Side-chain changes in a minibinder for a HAD family acid phosphatase

The target is a HAD family acid phosphatase from Sciscionella.

Target sequence: MHPRLPRGWAKSTALALSLAVSGTLLAGTTATAAPDPAPASARTAGAVPPWLPDYRTWIGDVTKATAPATGYLGSVPIEPGEKPAIVLDIDNTSLETQYHFRLPDIPAIEPVQRLVEAAKHRGFGVFFITGRPEPLREATRNNLRAVGYPVDGLVLHPLLSTESLQAFKQHAREGLENRGYTIVANIGNSAGDLAGGHAEHTVKLPDYHGWLA

Starting binder sequence: EELSEEEKFEEFLEFYEERFEEFSESDEPSKDDFLLLLSTFMFKFSNKNNYEATLKFYEKMMSYLEEN

Here is the predicted structure of the unmutated complex.
């Protein structure tokens, strides 16, 4: 027997999520979609769609995308007085959200952990900027730390923002620069994570034409 | 030979519906688990501009909240 969610909690959560969805939709391009319903398919729990790569292939693709950046972060010259940092997205960039969706702790992406370790070994700040909504702050921080990520900062999407996700992330990087950080690398799987500058280097992880985002 | 965008959306919709059913049948559902599931779904479909699929899943989750 499990307790039911409080009614006030549910309505407040629904309103907050509706506002976040509306803000995202207003900032994005609109497209006409009038699909016929597809027949239901039976699938094993936890399976990914077969048109996405399998887990081993995905990790191989991530490894190829991160290996040059891991080397770069291990050796890049840092001037005295600089406050070097890296910025990462979370879902399908730092955590295996699509391939191993499990609660409370989604597993870390091992090649990305290696990239972060290279940066942290040299004392770089490690910051996460995510489209996850602000009420998930504690759960998100706990998951990142439980799977071994250093978390020097965590910026989540405000519930009442009307910015596009791309603009929100660009603004967050500007905020880190205004605090004196030099963002040496910005790591993300979606083009919107990386667009708009405010990083010396971008690291694009695979998103398979947007389907992994 | 390759699935249409509509067919891909329907397969992802099925994936998230299965995750939601697992959540709704769990012994210890939490607000954070619910918000994480909803947020990951919303990002996938809003980035592809499939607002119909987004609304269908949103309505299913809201019905769950009203029942529980």
């Amino acid at each position: 027997m499990h307790p039911r969610l409080p009614r006030g909690w549910a309505k407040s959560t629904a309103l907050a999520l509706s506002l976040a969805v509306s803000g995202t939709l207003l900032a994005g391009t609109t497209a006409t979609a009038a699909p016929d319903p597809a027949p239901a398919s039976a699938r094993t729990a936890g399976a990914v769609p077969p048109w996405l790569p399998d887990y081993r292939t995905w990790i191989g693709d991530v490894t190829k995308a991160t290996a040059p950046a891991t080397g770069y972060l291990g050796s890049v010259p840092i001037e005295p007085g600089e406050k070097p940092a890296i910025v990462l997205d979370i879902d399908n960039t730092s955590l295996e959200t699509q391939y191993h969706f499990r609660l409370p702790d989604i597993p870390a992406i091992e090649p990305v952990q290696r990239l972060v370790e290279a940066a942290k070994h040299r004392g770089f700040g490690v910051f996460f900027i995510t489209g996850r909504p602000e009420p998930l702050r504690e759960a998100t921080r706990n998951n990142l730390r439980a799977v071994g990520y250093p978390v020097d900062g965590l910026v989540l999407h405000p519930l009442l923002s009307t910015e596009s996700l791309q603009a929100f992330k660009q603004h967050a990087r500007e905020g880190l620069e205004n605090r004196g950080y030099t963002i040496v690398a910005n790591i993300g799987n979606s083009a919107g994570d990386l667009a708009g500058g405010h990083a010396e280097h971008t690291v694009k992880l695979p998103d398979y034409h947007g389907w992994l985002a | 030979e390759e699935l249409s965008e509509e067919e891909k959306f329907e397969e992802f919709l099925e994936f998230y519906e299965e995750r939601f059913e697992e959540f709704s049948e769990s012994d210890e559902p939490s607000k954070d688990d619910f918000l994480l599931l909803l947020s990951t779904f919303m990002f996938k479909f809003s980035n592809k501009n499939n607002y119909e699929a987004t609304l269908k899943f949103y309505e299913k989750m809201m019905s769950y909240l009203e029942e529980n």

All structures and binding effects described here are computed predictions, not experimental measurements.

The first variant combines E6L, N49R and N68D in the binder. The original residues only graze the target: E6 at P35, N49 at T29 and A31, and N68 at R4. The prediction is a large loss of binding. The variant cannot be placed reliably on the target, which such marginal contacts do not explain. The starting design remains the running best.

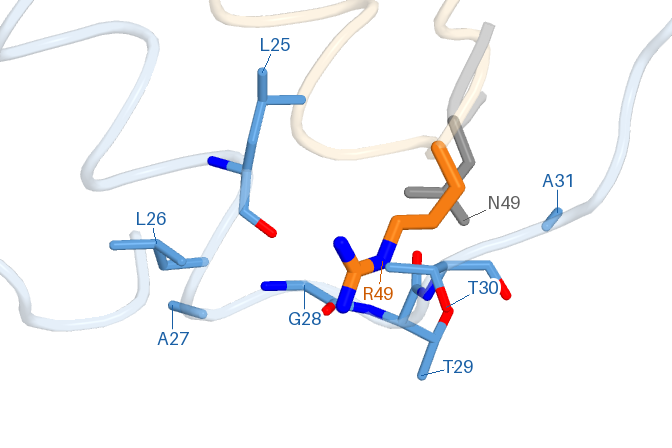
N49R, overlaid on the earlier pose near target residues L25 to A31, with the old side chain gray, the new one orange and the target blue. In every panel, a dashed line is a polar contact in that particular model; a bond that most other predictions lack is treated as absent in the text.

D33L changes a helix 2 aspartate that lies against target L103. For modelled binding, the change is beneficial. The leucine keeps that contact, and the binder shifts so that its L38 reaches target A14. A nonpolar side chain probably suits L103 better than a charged one. D33L is carried forward.

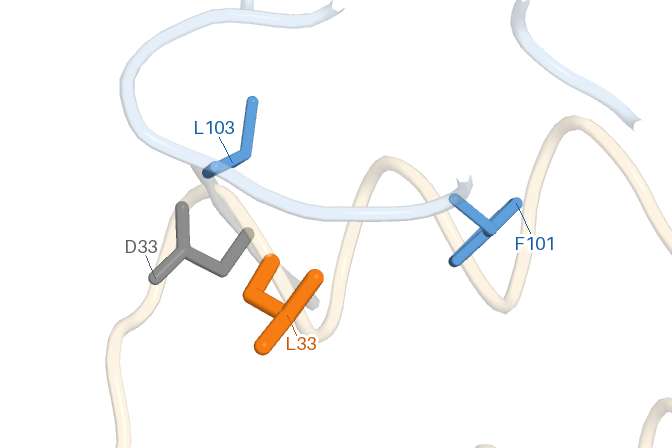
D33L beside target F101 and L103.

L38M alters a helix 2 leucine touching target A14 and L17. It appears neutral for predicted binding. Methionine keeps L17 but loses A14 as the binder repositions, suggesting that either nonpolar side chain can serve. The running best retains L38.

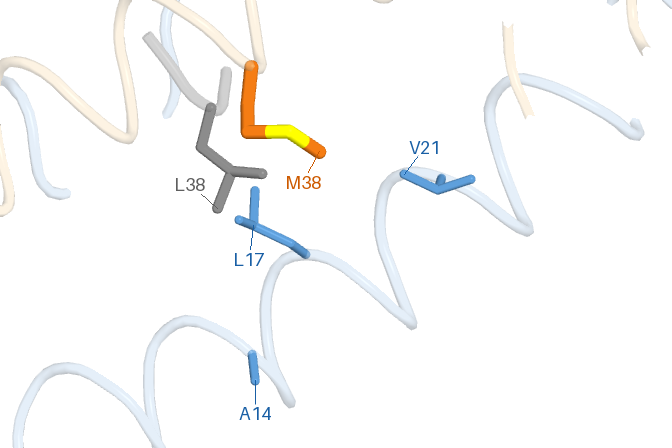
L38M with target A14, L17 and V21.

The next variant joins F15L, F43W and E66D. In helix 1, F15 touches target A47, Q98 and F101; in helix 2, F43 touches target L17, V21 and G131; and in helix 3, E66 forms a salt bridge with target K11 and a backbone hydrogen bond with target R7. The predicted result is a large loss. No dependable placement emerges, and the cause cannot be assigned to any one change. All are discarded.

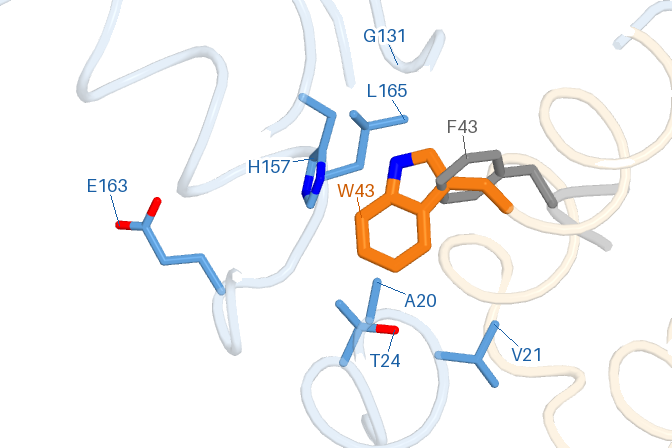
F43W among target V21, T24, G131 and L165.

T40Q changes a helix 2 threonine resting on target F101, while E66Q removes the charge that pairs with target K11. As far as predicted binding goes, the pair is beneficial. The longer Q40 reaches target T97 and hydrogen-bonds to target D91, while Q66 loses steady contact. In the shifted complex, binder Y16 also hydrogen-bonds to target Q98. These gains may outweigh the lost salt bridge, and both changes enter the running best.

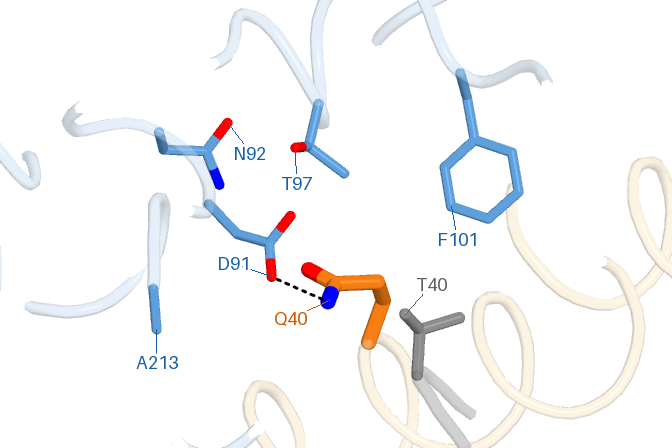
T40Q with target D91, N92, T97 and F101.

E10K, L33F and K44L are made together. E10 has no lasting target contact, L33 touches target L103, and K44, in helix 2, lies against target W211 and hydrogen-bonds to target Q98. The combination appears to help modelled binding. K10 stays off the interface, F33 adds target F101, and L44 keeps W211 without the hydrogen bond. Nonpolar contact with these aromatic rings is a plausible reason, though no change is tested alone. All three are kept.

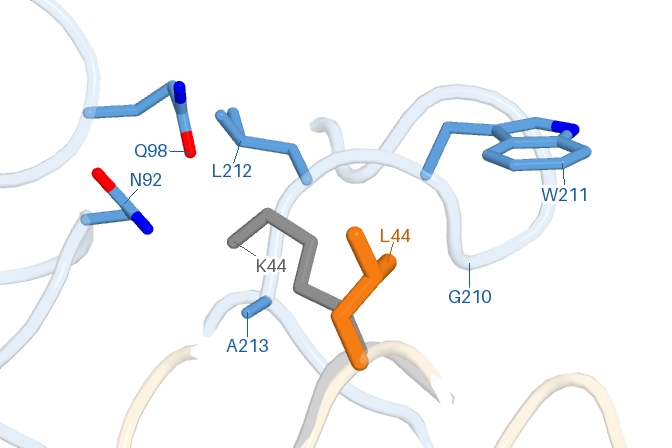
K44L near target Q98, W211 and A213.

Another variant carries E6D, F12L and K31R. E6 touches target P35, F12 in helix 1 nestles among target P49, W51, L52, Q98 and W211, and K31 in helix 2 meets target W9. The prediction is essentially no change. D6 loses its contact and L12 gives up L52 and Q98, while R31 adds a hydrogen bond to the backbone of target P135. Gains and losses may cancel, and the running best stands.

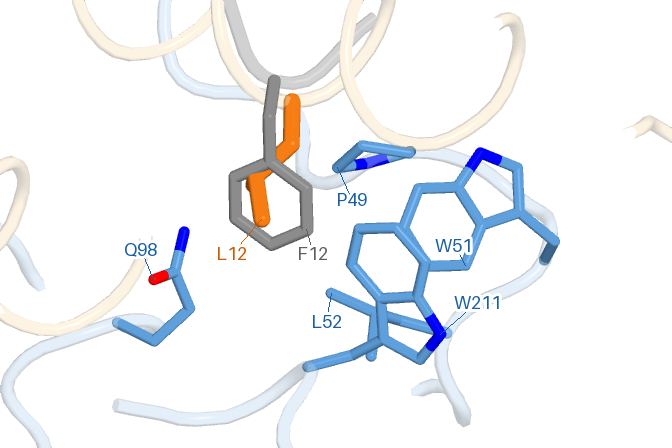
F12L among target P49, W51, L52, Q98 and W211.

L37F enlarges a helix 2 residue touching target F101, and E52G removes a helix 3 side chain that brushes target T32 to A34. In the model, the pair is detrimental to binding. F37 still meets F101, but the binder moves and its F12 loses target L52 and Q98. The larger ring may fit poorly, or glycine may loosen its helix. Neither change is kept.

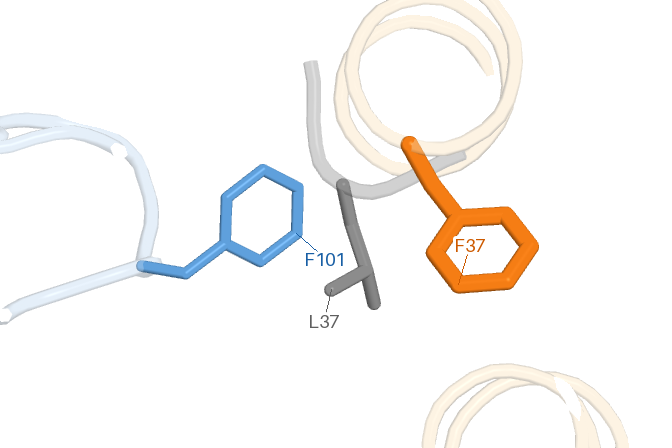
L37F beside target F101.

E6K reverses the charge next to target P35, and R19Y replaces a helix 1 arginine lying against target F101. The pair appears to hurt predicted binding severely. K6 loses contact, and although Y19 keeps F101, binder F15 slips off that ring and binder L3 leaves target W51. Displacement of helix 1 may contribute. The variant is set aside.

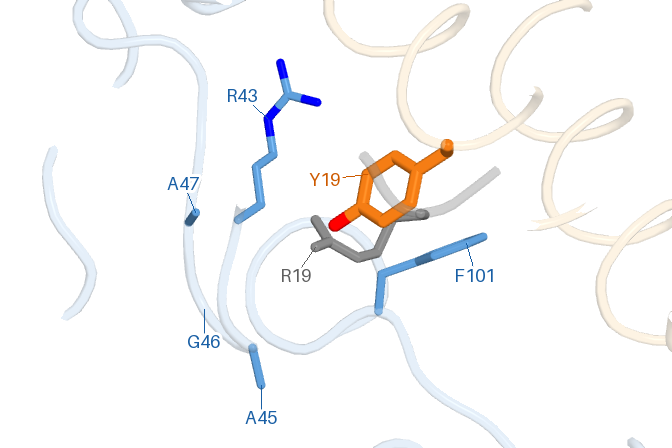
R19Y near target R43, A47 and F101.

P29E, K48E and L65I follow. P29, in a loop, has no persistent target contact. K48, in helix 2, touches target G210 and W211 and hydrogen-bonds to the backbone of target H209, while L65, in helix 3, touches target W9 and A10. The computed outcome is a large loss, with no credible bound arrangement. Glutamate cannot donate the hydrogen bond that lysine does, but the other changes may also matter. The running best is unchanged.

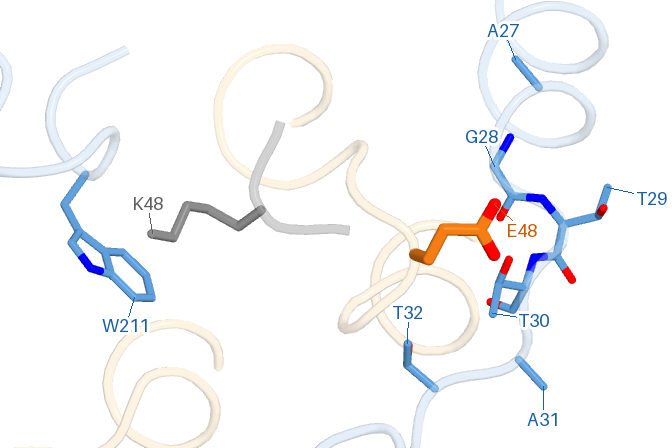
K48E, overlaid on the earlier pose near target A27 to T32 and W211.

K48V alone changes the same lysine, with its contacts to target H209, G210 and W211. For predicted binding, it is detrimental. Valine keeps only W211, and the binder shifts. The short, branched side chain probably lacks the reach and polar tip that suit this target loop, so K48 stays.

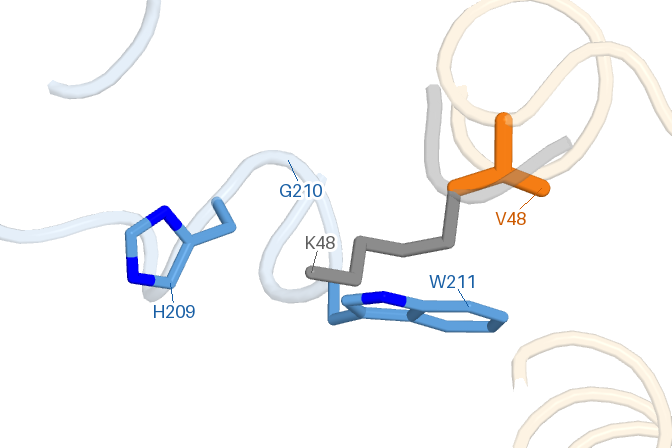
K48V beside target H209, G210 and W211.

R19P puts proline in place of the arginine on target F101. It appears to weaken modelled binding. P19 makes no stable contact, and binder F12 loses target P49 and L52 as the complex rearranges. Proline lacks a backbone amide hydrogen and may distort helix 1. R19 is retained.

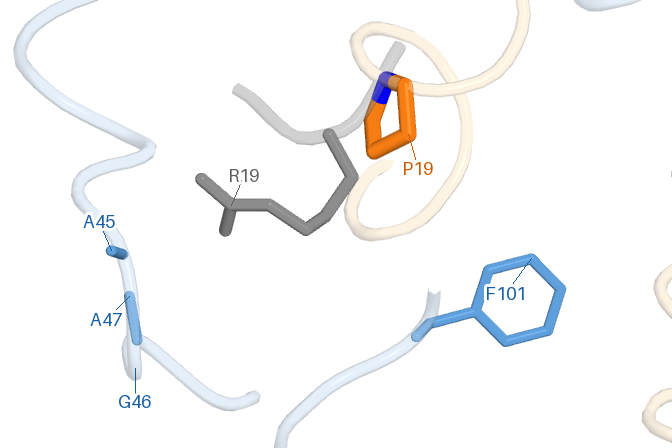
R19P near target A45, G46, A47 and F101.

F12A and Q40N shorten two side chains. F12 contacts target P49, W51, L52, Q98 and W211, while Q40 touches target T97 and F101 and hydrogen-bonds to target D91. The prediction is a gain in binding. A12 keeps only W51 and N40 only F101, so their own contacts do not explain it. The binder does resettle, with its F15 reaching target W51 and its Y16 regaining a hydrogen bond to target Q98, perhaps because the smaller residues leave room. Evidently the bond to D91 is dispensable here. Both changes join the running best.

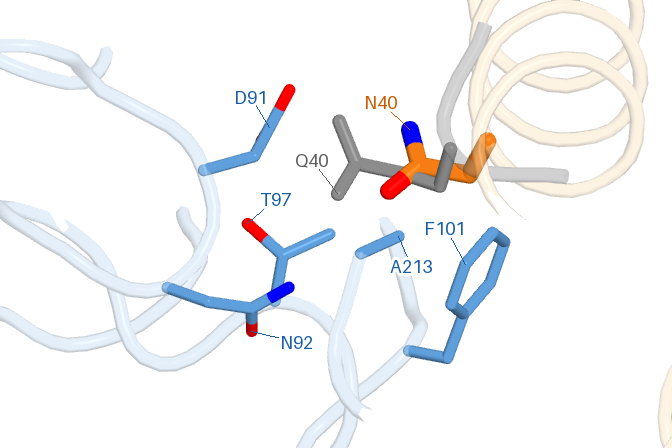
Q40N with target D91, N92, T97 and F101.

F43I replaces the ring that now lies against target G131 and L165. As far as computed binding goes, the change is detrimental. Isoleucine loses both contacts and only skims target A213 in a shifted complex. Being nonpolar is apparently not enough, and the reach and flat shape of phenylalanine probably matter. F43 stays.

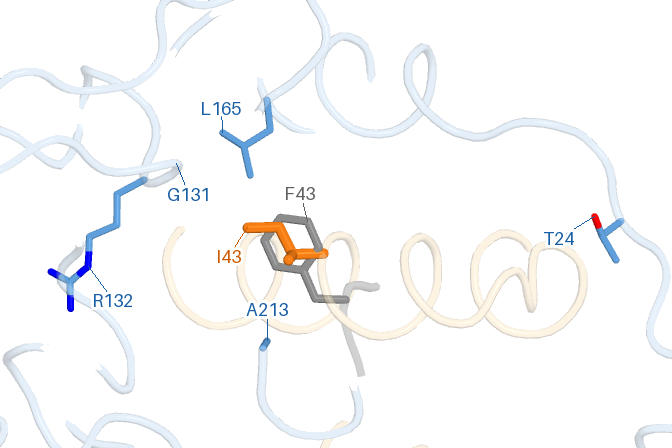
F43I with target G131, R132, L165 and A213.

S24A, L44S and Y64F come next. S24 in helix 1 and Y64 in helix 3 make no sustained target contact, whereas L44 touches target W211 and A213. The combination appears to hurt predicted binding badly, and the model finds no convincing placement. A small polar serine beside W211 is a likely cause, though it is not isolated. The variant is dropped.

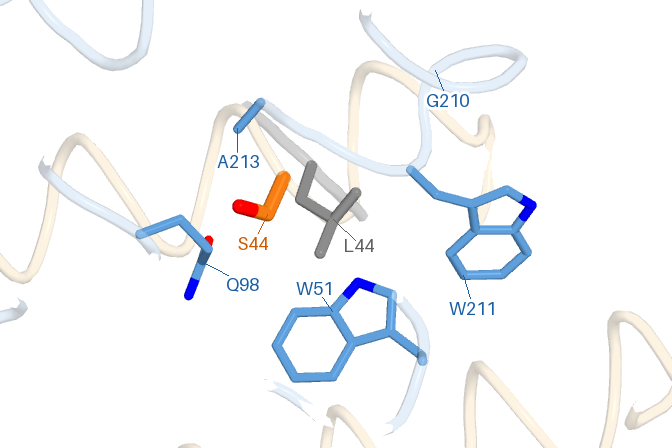
L44S, overlaid on the earlier pose near target Q98, W211 and A213.

K8R changes a helix 1 lysine touching target W51 and W211. Predicted binding is about the same. Arginine keeps both contacts and adds a hydrogen bond to the W51 backbone, with no evident benefit. Either long, positive side chain seems to suit these rings, and the running best keeps K8.

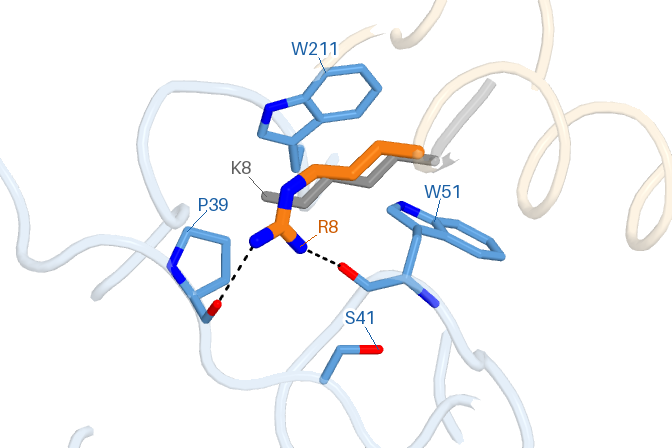
K8R with target W51 and W211.

R19M is paired with K48V. In the running best, R19 only grazes target F101, and K48 touches just target W211. The pair is detrimental to modelled binding. M19 rests on F101 and V48 keeps W211, but the binder shifts, pulling its F15 and Y16 off F101 and its E5 off W211. The earlier loss with K48V alone suggests that valine contributes, although a lost H209 hydrogen bond cannot be the reason this time. Neither change is adopted.

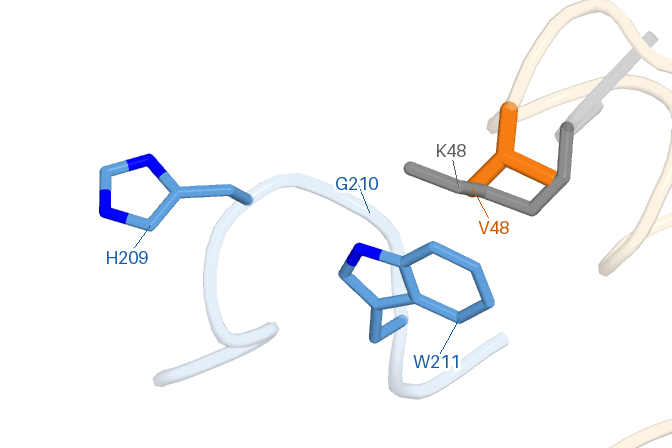
K48V next to target H209, G210 and W211.

The best design overall carries E10K, F12A, D33F, T40N, K44L and E66Q. It is predicted to bind far better than the starting design, and its interface is modelled with confidence.

Final binder sequence: EELSEEEKFKEALEFYEERFEEFSESDEPSKDFFLLLLSNFMFLFSNKNNYEATLKFYEKMMSYLQEN

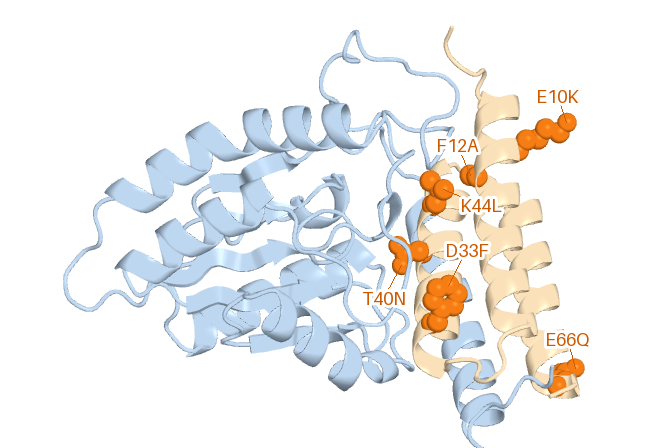
The whole final complex, with the target pale blue, the binder pale orange and side chains that differ from the start shown as orange spheres.

The predictions favor a largely nonpolar interface built around the target's aromatic rings. Target F101 and its neighbor L103 are covered by binder F15, Y16, F33, L36 and L37, with a hydrophobic residue preferred to aspartate at position 33. Target W51 and W211 suit a long, positive side chain at binder position 8, lysine at 48 and, on evidence from combined changes, leucine at 44. Compact residues at 12 and 40 are favored as a pair, and binder Y16 supplies a hydrogen bond to target Q98.

Elsewhere, the predictions favor phenylalanine at binder position 43, against target G131 and L165, and accept leucine or methionine at 38, against target L17. Binder M42, Y51, Y58, M62 and L65, mostly untested, line the target helices from W9 to T29. The clearest changes to avoid are proline at 19, isoleucine at 43 and valine at 48, and an added hydrogen bond or a larger side chain does not by itself promise better predicted binding.